# A minibinder against a TipAS antibiotic-recognition domain-containing protein

Target, from Amycolatopsis: MTEAWERARRRRQLTHAVLDGLVDQRNPVLTHAQCASIEAEFGDLDSFLGEVQAYWYRAFDARLDQLLAEDDPELGARVDALWQALSREQPAARRLLDAYADRPTLRAGQEHHRQRLLTATGADQEFFRKQRAMT

Starting binder: MSDVELSEEEAAEVLAAAREALAAGESRATRTTPSGNTYIYVSDSGDPVEVDVFINPDDGDWERFVYALDDDGLFAVAERAPR

Predicted starting complex, target first:
């Protein structure tokens, strides 16, 4: 087992531990200890937030890929329901990403996500207006 | 200690799919395994590369596994991941 693998394990364990600590907080606030650990393992908050974002979007993308394979004509409603369901299942991650939604480092992932939804739904203008908050 | 692990056959499928995606410059793959439709995401950076695996079984909840990938194969990064 290499140092790179041990570092990957520590980063994932830290991410899960931080999110577990936030699960009961509607307005997530990172403690000094959490911030210090994040800086040690990720270098800065932006790197950590990017990892949380990637982790969350992959869970959404897997479910979206399954939905697209089913070829359901009610795609827009199903995508909205999917976002809501995942937000209930992983509320700490969603709340944290919402609290930091305006950070420049998260914009690329948000835009990629929007482009993915546009491609999947065939550019439904009403769907995109309704789904503006899904970032 | 993981409560759920991939079978040797499923792990071999995931390993092959992850390596194929990397060779093609792609970040994801889909496979059908005995456990269900399997969605595989591969990071394009890092040492080691991370592989995020989601399984949608026919009867039950989504399962998620996170691995590191190198020349020697797949190695679990987390014992249990939120689905």
């Amino acid at each position: 087992m290499t140092e790179a693998w041990e570092r990957a394990r520590r980063r994932r364990q830290l991410t899960h531990a931080v999110l577990d600590g936030l699960v009961d907080q509607r307005n997530p606030v990172l403690t000094h200890a959490q911030c210090a650990s994040i800086e040690a393992e990720f270098g800065d908050l932006d790197s950590f937030l990017g990892e949380v974002q990637a982790y969350w979007y992959r869970a959404f993308d897997a479910r979206l890929d399954q939905l697209l394979a089913e070829d359901d004509p009610e795609l827009g409603a199903r995508v909205d329901a999917l976002w809501q369901a995942l937000s209930r299942e992983q509320p700490a991650a969603r709340r944290l990403l919402d609290a930091y939604a305006d950070r420049p480092t998260l914009r690329a992932g948000q835009e990629h996500h929007r482009q993915r939804l546009l491609t999947a739904t065939g550019a439904d203008q009403e769907f995109f207006r309704k789904q503006r908050a899904m970032t | 200690m993981s409560d759920v692990e991939l079978s040797e056959e499923e792990a071999a499928e995931v390993l092959a799919a992850a390596r194929e995606a990397l060779a093609a410059g792609e970040s994801r793959a889909t496979r059908t395994t005995p456990s269900g439709n399997t969605y595989i995401y591969v990071s394009d950076s890092g040492d080691p590369v991370e592989v995020d695996v989601f399984i949608n079984p026919d009867d039950g909840d989504w399962e998620r596994f996170v691995y590191a990938l190198d020349d020697d194969g797949l190695f679990a990064v987390a014992e249990r991941a939120p689905r």

The site was largely helical. The binder's strands lay across target R58, D61, A62, D65 and Q66, and reached a second patch around target W5, R12 and H16. All structures and binding outcomes here are predictions, with no affinity measurements behind them.

Each step changed the binder and was compared with the reference, the best design up to then.

## 1. A78D

A78D gave a better predicted binder and became the reference. On strand 5, alanine had only grazed target R12 and H16. Aspartate packed against both, forming a salt bridge with R12 and a hydrogen bond to H16, so its charge plausibly suited this basic patch. Binder E50 meanwhile traded its R12 bridge for a hydrogen bond to target Y55.

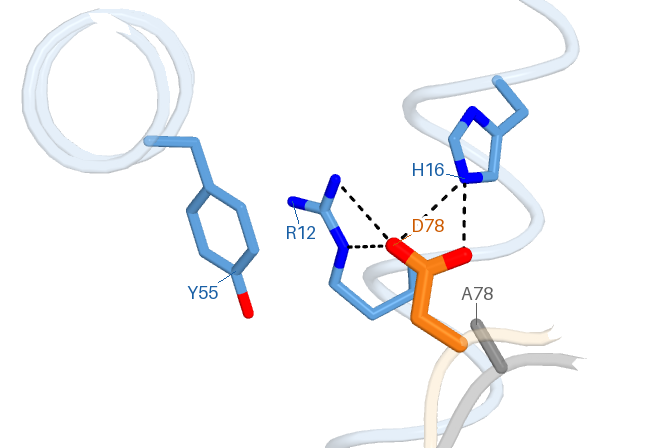
A78D with target R12, H16 and Y55, showing the old side chain in gray, the new in orange and target residues in blue. The close-ups each come from a single predicted structure, whose polar contacts are dashed; the text counts only contacts that most of the models share.

## 2. Y41F and N56H

The calculation favored Y41F with N56H, and both were carried forward. On strand 2, phenylalanine retained tyrosine's packing against target R58, D61 and A62 but gave up its hydrogen bonds. On strand 3, histidine likewise packed on target Q66 without asparagine's hydrogen bond. Binder R28 gained a salt bridge to target D61. Neither change could be credited separately.

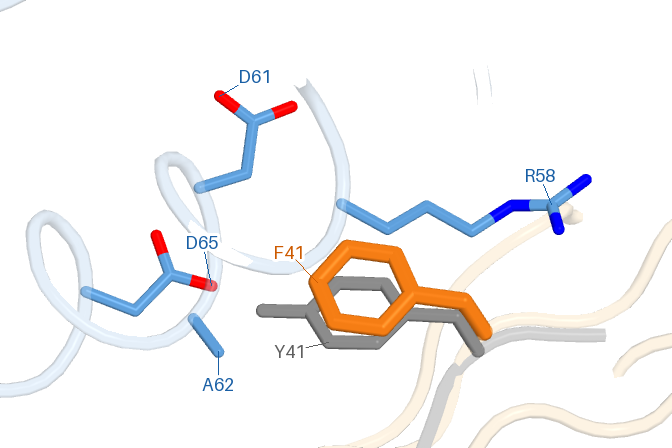
Y41F beside target R58, D61, A62 and D65.

## 3. R80Q

R80Q left predicted binding about level, and the reference stayed. Glutamine in this loop still lay against target H16 but lost arginine's salt bridge to target D20, suggesting that the bridge was dispensable.

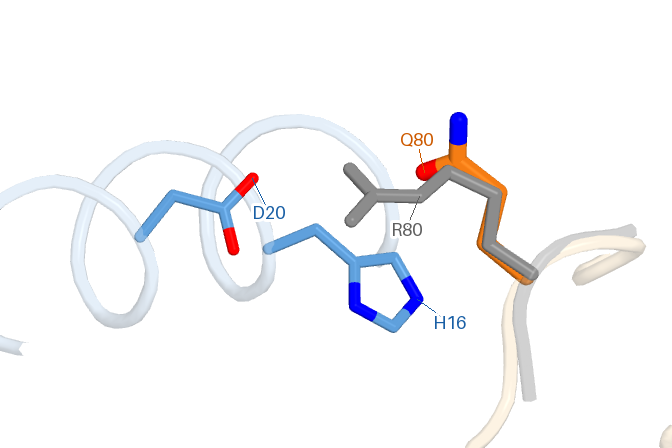
R80Q with target H16 and D20.

## 4. R64K and R80Y

R64K with R80Y made no appreciable difference to the prediction and was not adopted. Lysine on strand 4 lost arginine's hydrogen bond to the target Y55 backbone, while tyrosine lost the D20 bridge and only brushed target Q13 and H16. New packing by binder D52 and F54 on Y55 may have compensated.

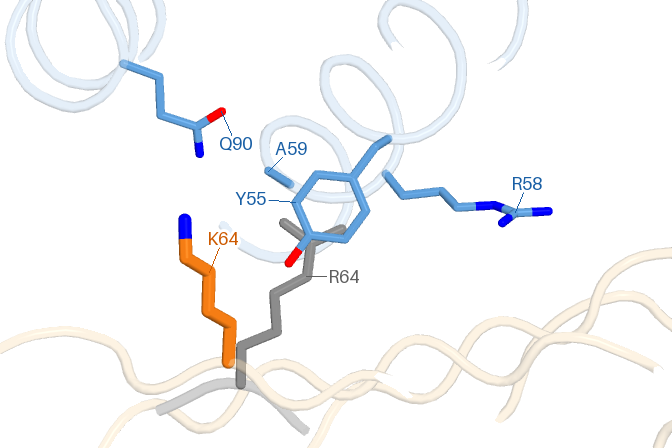
R64K among target Y55, R58, A59 and Q90.

## 5. F41Y and D78A

The reversions F41Y and D78A produced a poorer predicted binder and were dropped. Tyrosine recovered its hydrogen bonds to target D65 and the backbone of D61 and A62, while alanine surrendered the R12 salt bridge and H16 hydrogen bond. The loss agreed with step 1, although tyrosine's share was unresolved.

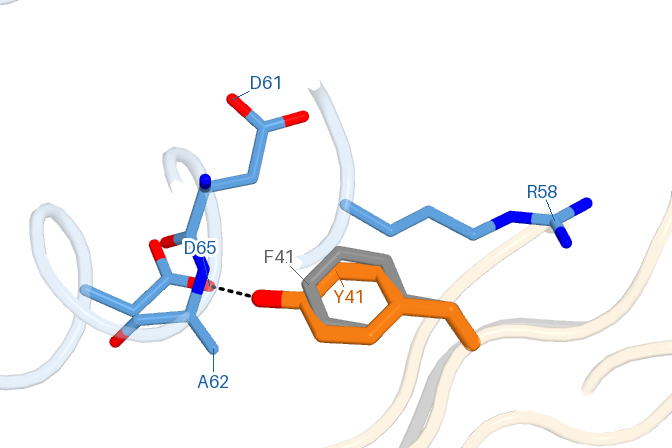
F41Y against target R58, D61, A62 and D65.

## 6. H56R and D78V

With H56R and D78V, the design was expected to be a weaker binder, so the reference stood. Arginine packed on target Q66 as histidine had, but valine made no lasting contact. Losing aspartate's hold on target R12 and H16 seemed the likelier cause.

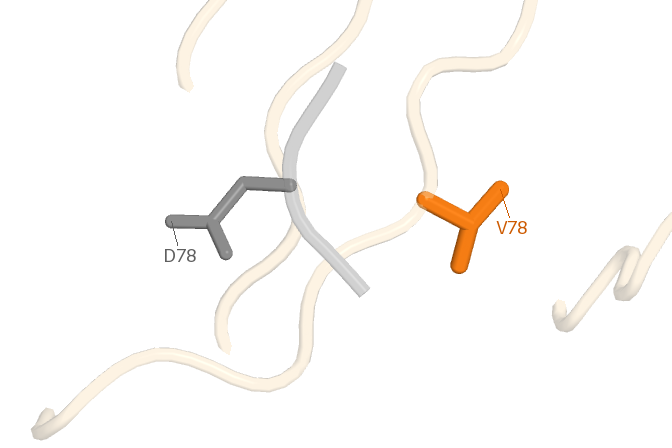
D78V, with the old binder overlaid on the new pose and no target residue near enough to draw.

## 7. W62E

W62E was disfavored by the calculation and discarded. The loop tryptophan had covered target A62, R63 and Q66, whereas glutamate offered only a salt bridge to R63. A charge pair apparently could not replace the broad indole surface.

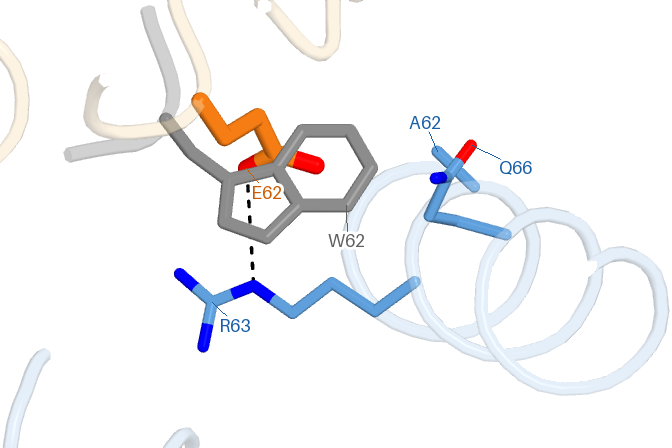
W62E beside target A62, R63 and Q66.

## 8. F41Q

F41Q yielded a poorer predicted binder and was set aside. Glutamine kept the packing on target R58 but not on D61 or A62, and binder N37 and Y39 lost their hydrogen bonds to target Q66. The flat ring had probably helped seat strand 2.

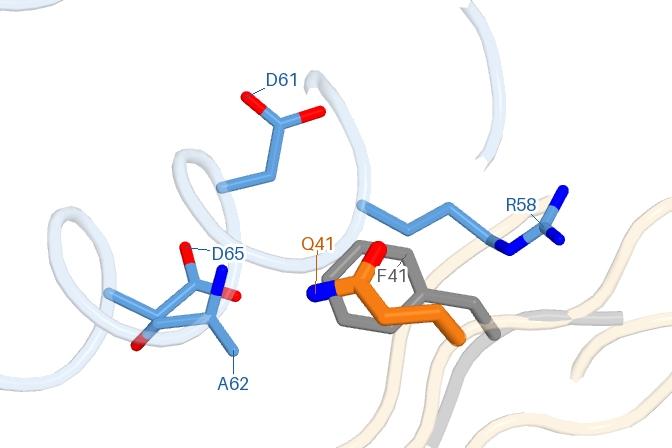
F41Q with target R58, D61, A62 and D65.

## 9. D70T and R83M

The calculation was essentially indifferent to D70T with R83M, and neither was kept. Loop residue 70 went from grazing target M1 to no stable contact. At the binder's C-terminus, packing on target Q90 replaced a backbone hydrogen bond to target R63. Neither original side chain appeared essential.

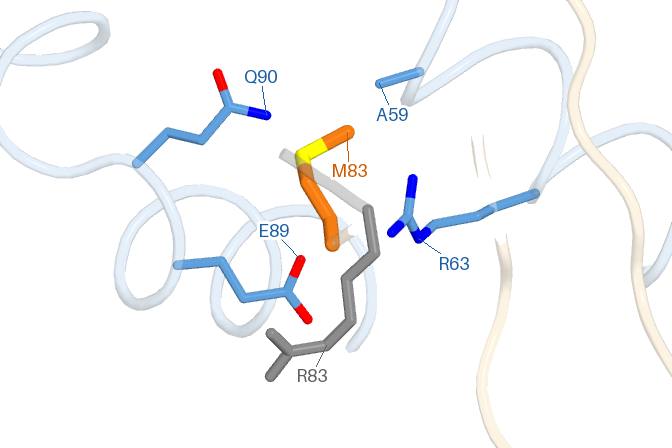
R83M near target A59, R63, E89 and Q90.

## 10. D70V and A76E

Expected binding was much the same after D70V and A76E, leaving the reference in place. Valine 70 had no persistent target contact. Residue 76 on strand 5, previously just touching target R9, hydrogen-bonded to W5 and R9 through its backbone, which required no glutamate side chain.

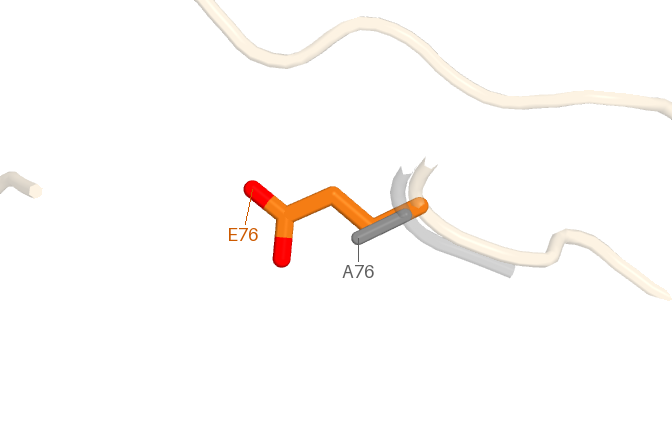
A76E, with no target residue close enough to be shown.

## 11. N37R and R64Y

N37R together with R64Y was expected to be a stronger binder and became the reference. Arginine on strand 2 lost asparagine's hydrogen bond to target Q66, only skimming Q66 and A69. Tyrosine 64 hydrogen-bonded to target R12 instead of the Y55 backbone, and binder Y39 gained a bond to the Q66 backbone. A neutral ring may have suited the neighborhood of R12 better than arginine or lysine, but its effect was not isolated.

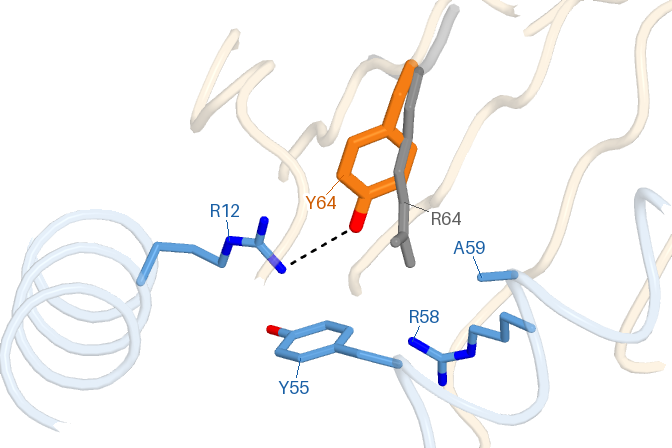
R64Y among target R12, Y55, R58 and A59.

## 12. V42F

The calculation disfavored V42F, which was not retained. Valine on strand 2 had made no steady contact, and phenylalanine scarcely reached target R58. The binder R28 bridge to target D61 and the Y64 bond to target R12 disappeared, so the added bulk perhaps acted indirectly.

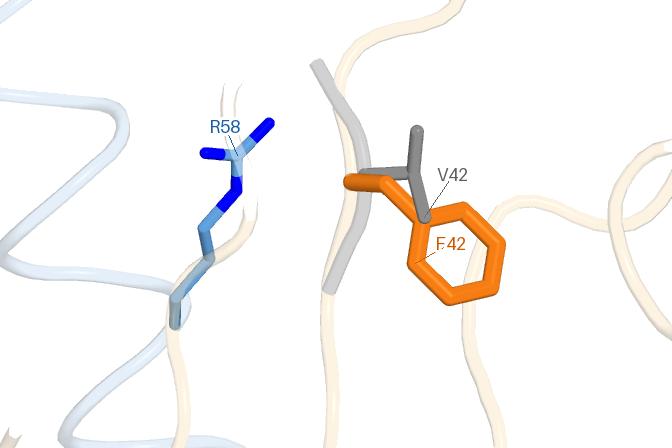
V42F near target R58.

## 13. F54Y and R83Q

F54Y with R83Q was a comparable predicted binder, and the reference was unchanged. Tyrosine on strand 3 packed on target R58, A59 and A62 just as phenylalanine had. Glutamine 83 lost arginine's packing on target V23 but preserved the main-chain hydrogen bonds to target A92 and A93.

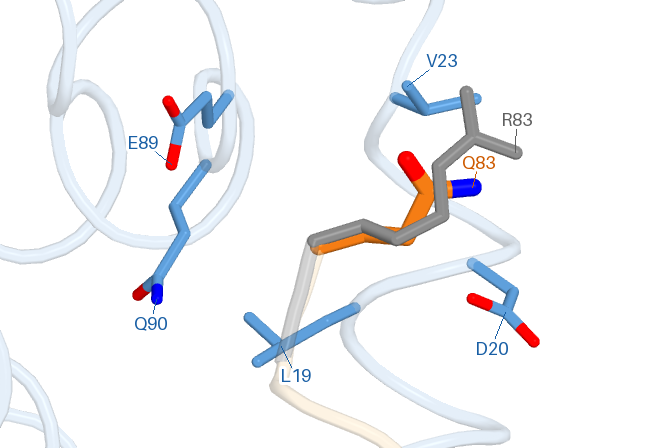
R83Q with target L19, D20, V23, E89 and Q90.

## 14. R28S and F41K

R28S with F41K made a far poorer predicted binder and was rejected. Serine on strand 1 lost arginine's packing and salt bridge with target D61. Lysine kept the contacts of position 41 and bridged to target D65, but lay near the like charge of target R116, as R28 had. Binder Y39 also lost its Q66 hydrogen bonds. Either change, or both, could have been responsible.

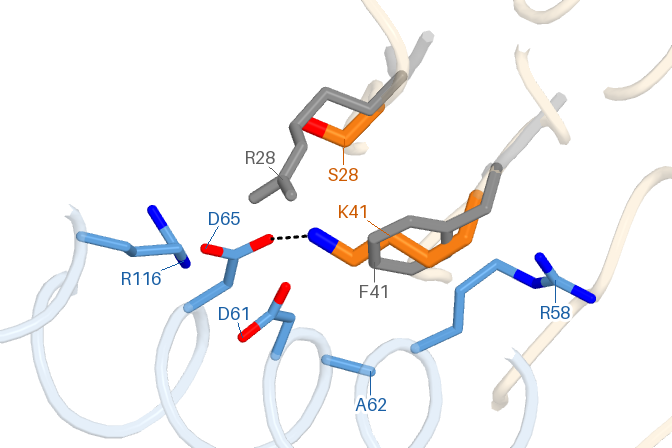
F41K and R28S with target R58, D61, A62, D65 and R116.

## 15. Y39F

Y39F was neither favored nor disfavored by the calculation, and was not taken forward. The strand 2 ring still packed on target A62, D65 and Q66, but its hydrogen bonds to Q66 vanished. Binder R37 gained one there, possibly offsetting the missing hydroxyl.

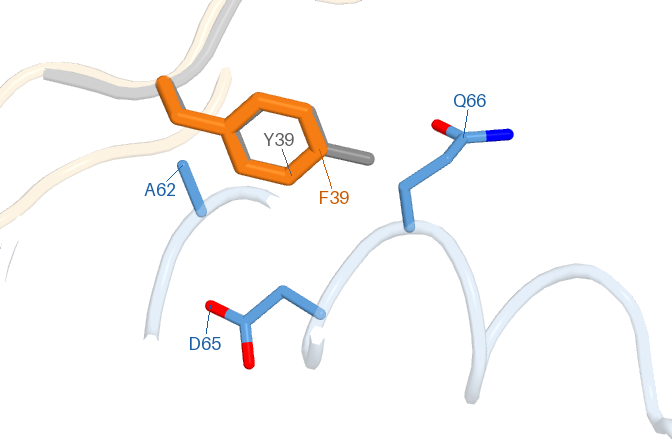
Y39F against target A62, D65 and Q66.

## 16. W62Y and D78A

Combining W62Y with D78A gave a design expected to be a much weaker binder, and the reference held. Tyrosine packed only on target R63, leaving A62 and Q66, while alanine again lost the R12 and H16 bonds. Binder E50 and D52 formed bridges to R12 without rescuing the design. Both losses probably contributed.

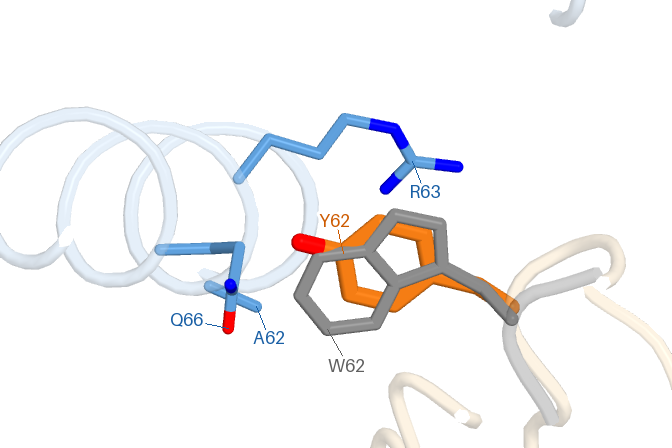
W62Y beside target A62, R63 and Q66.

## The final design and the target's preferences

The best design came from step 11 and carried N37R, Y41F, N56H, R64Y and A78D. It was a far better predicted binder than the start, with a confidently modelled interface.

Final binder: MSDVELSEEEAAEVLAAAREALAAGESRATRTTPSGRTYIFVSDSGDPVEVDVFIHPDDGDWEYFVYALDDDGLFAVDERAPR

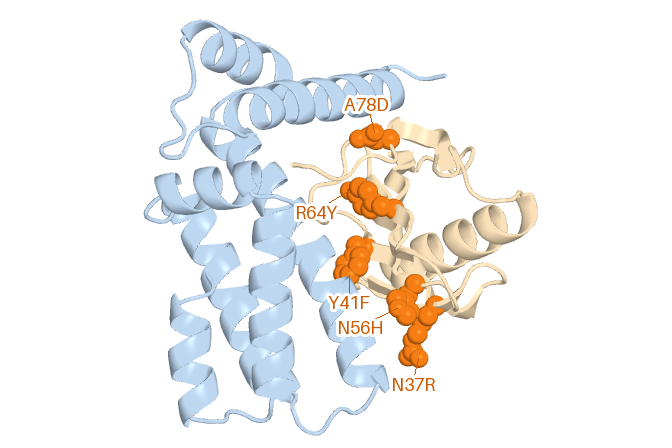
The final complex, with the target pale blue, the binder pale orange and side chains differing from the start as orange spheres.

The predictions favored aromatic cover over the target helix from R58 to Q66, particularly phenylalanine at binder position 41 and tryptophan at 62. Either phenylalanine or tyrosine served at 39 and 54. At target R12 and H16 they favored aspartate at binder 78, with Y64 also bonding to R12, though Y64, R37 and H56 were supported only through paired changes.

Binder R28 and D52 paired with target D61 and R58, and A68, F75 and V77 packed along the target's first helix, but none was tested alone. Binder positions 70, 76, 80 and 83 tolerated the substitutions tried.

The calculation argued against replacing the ring at 41 with a flexible polar chain, shrinking W62, removing the carboxylate at 78, or placing phenylalanine at 42. New salt bridges did not make up for lost aromatic packing.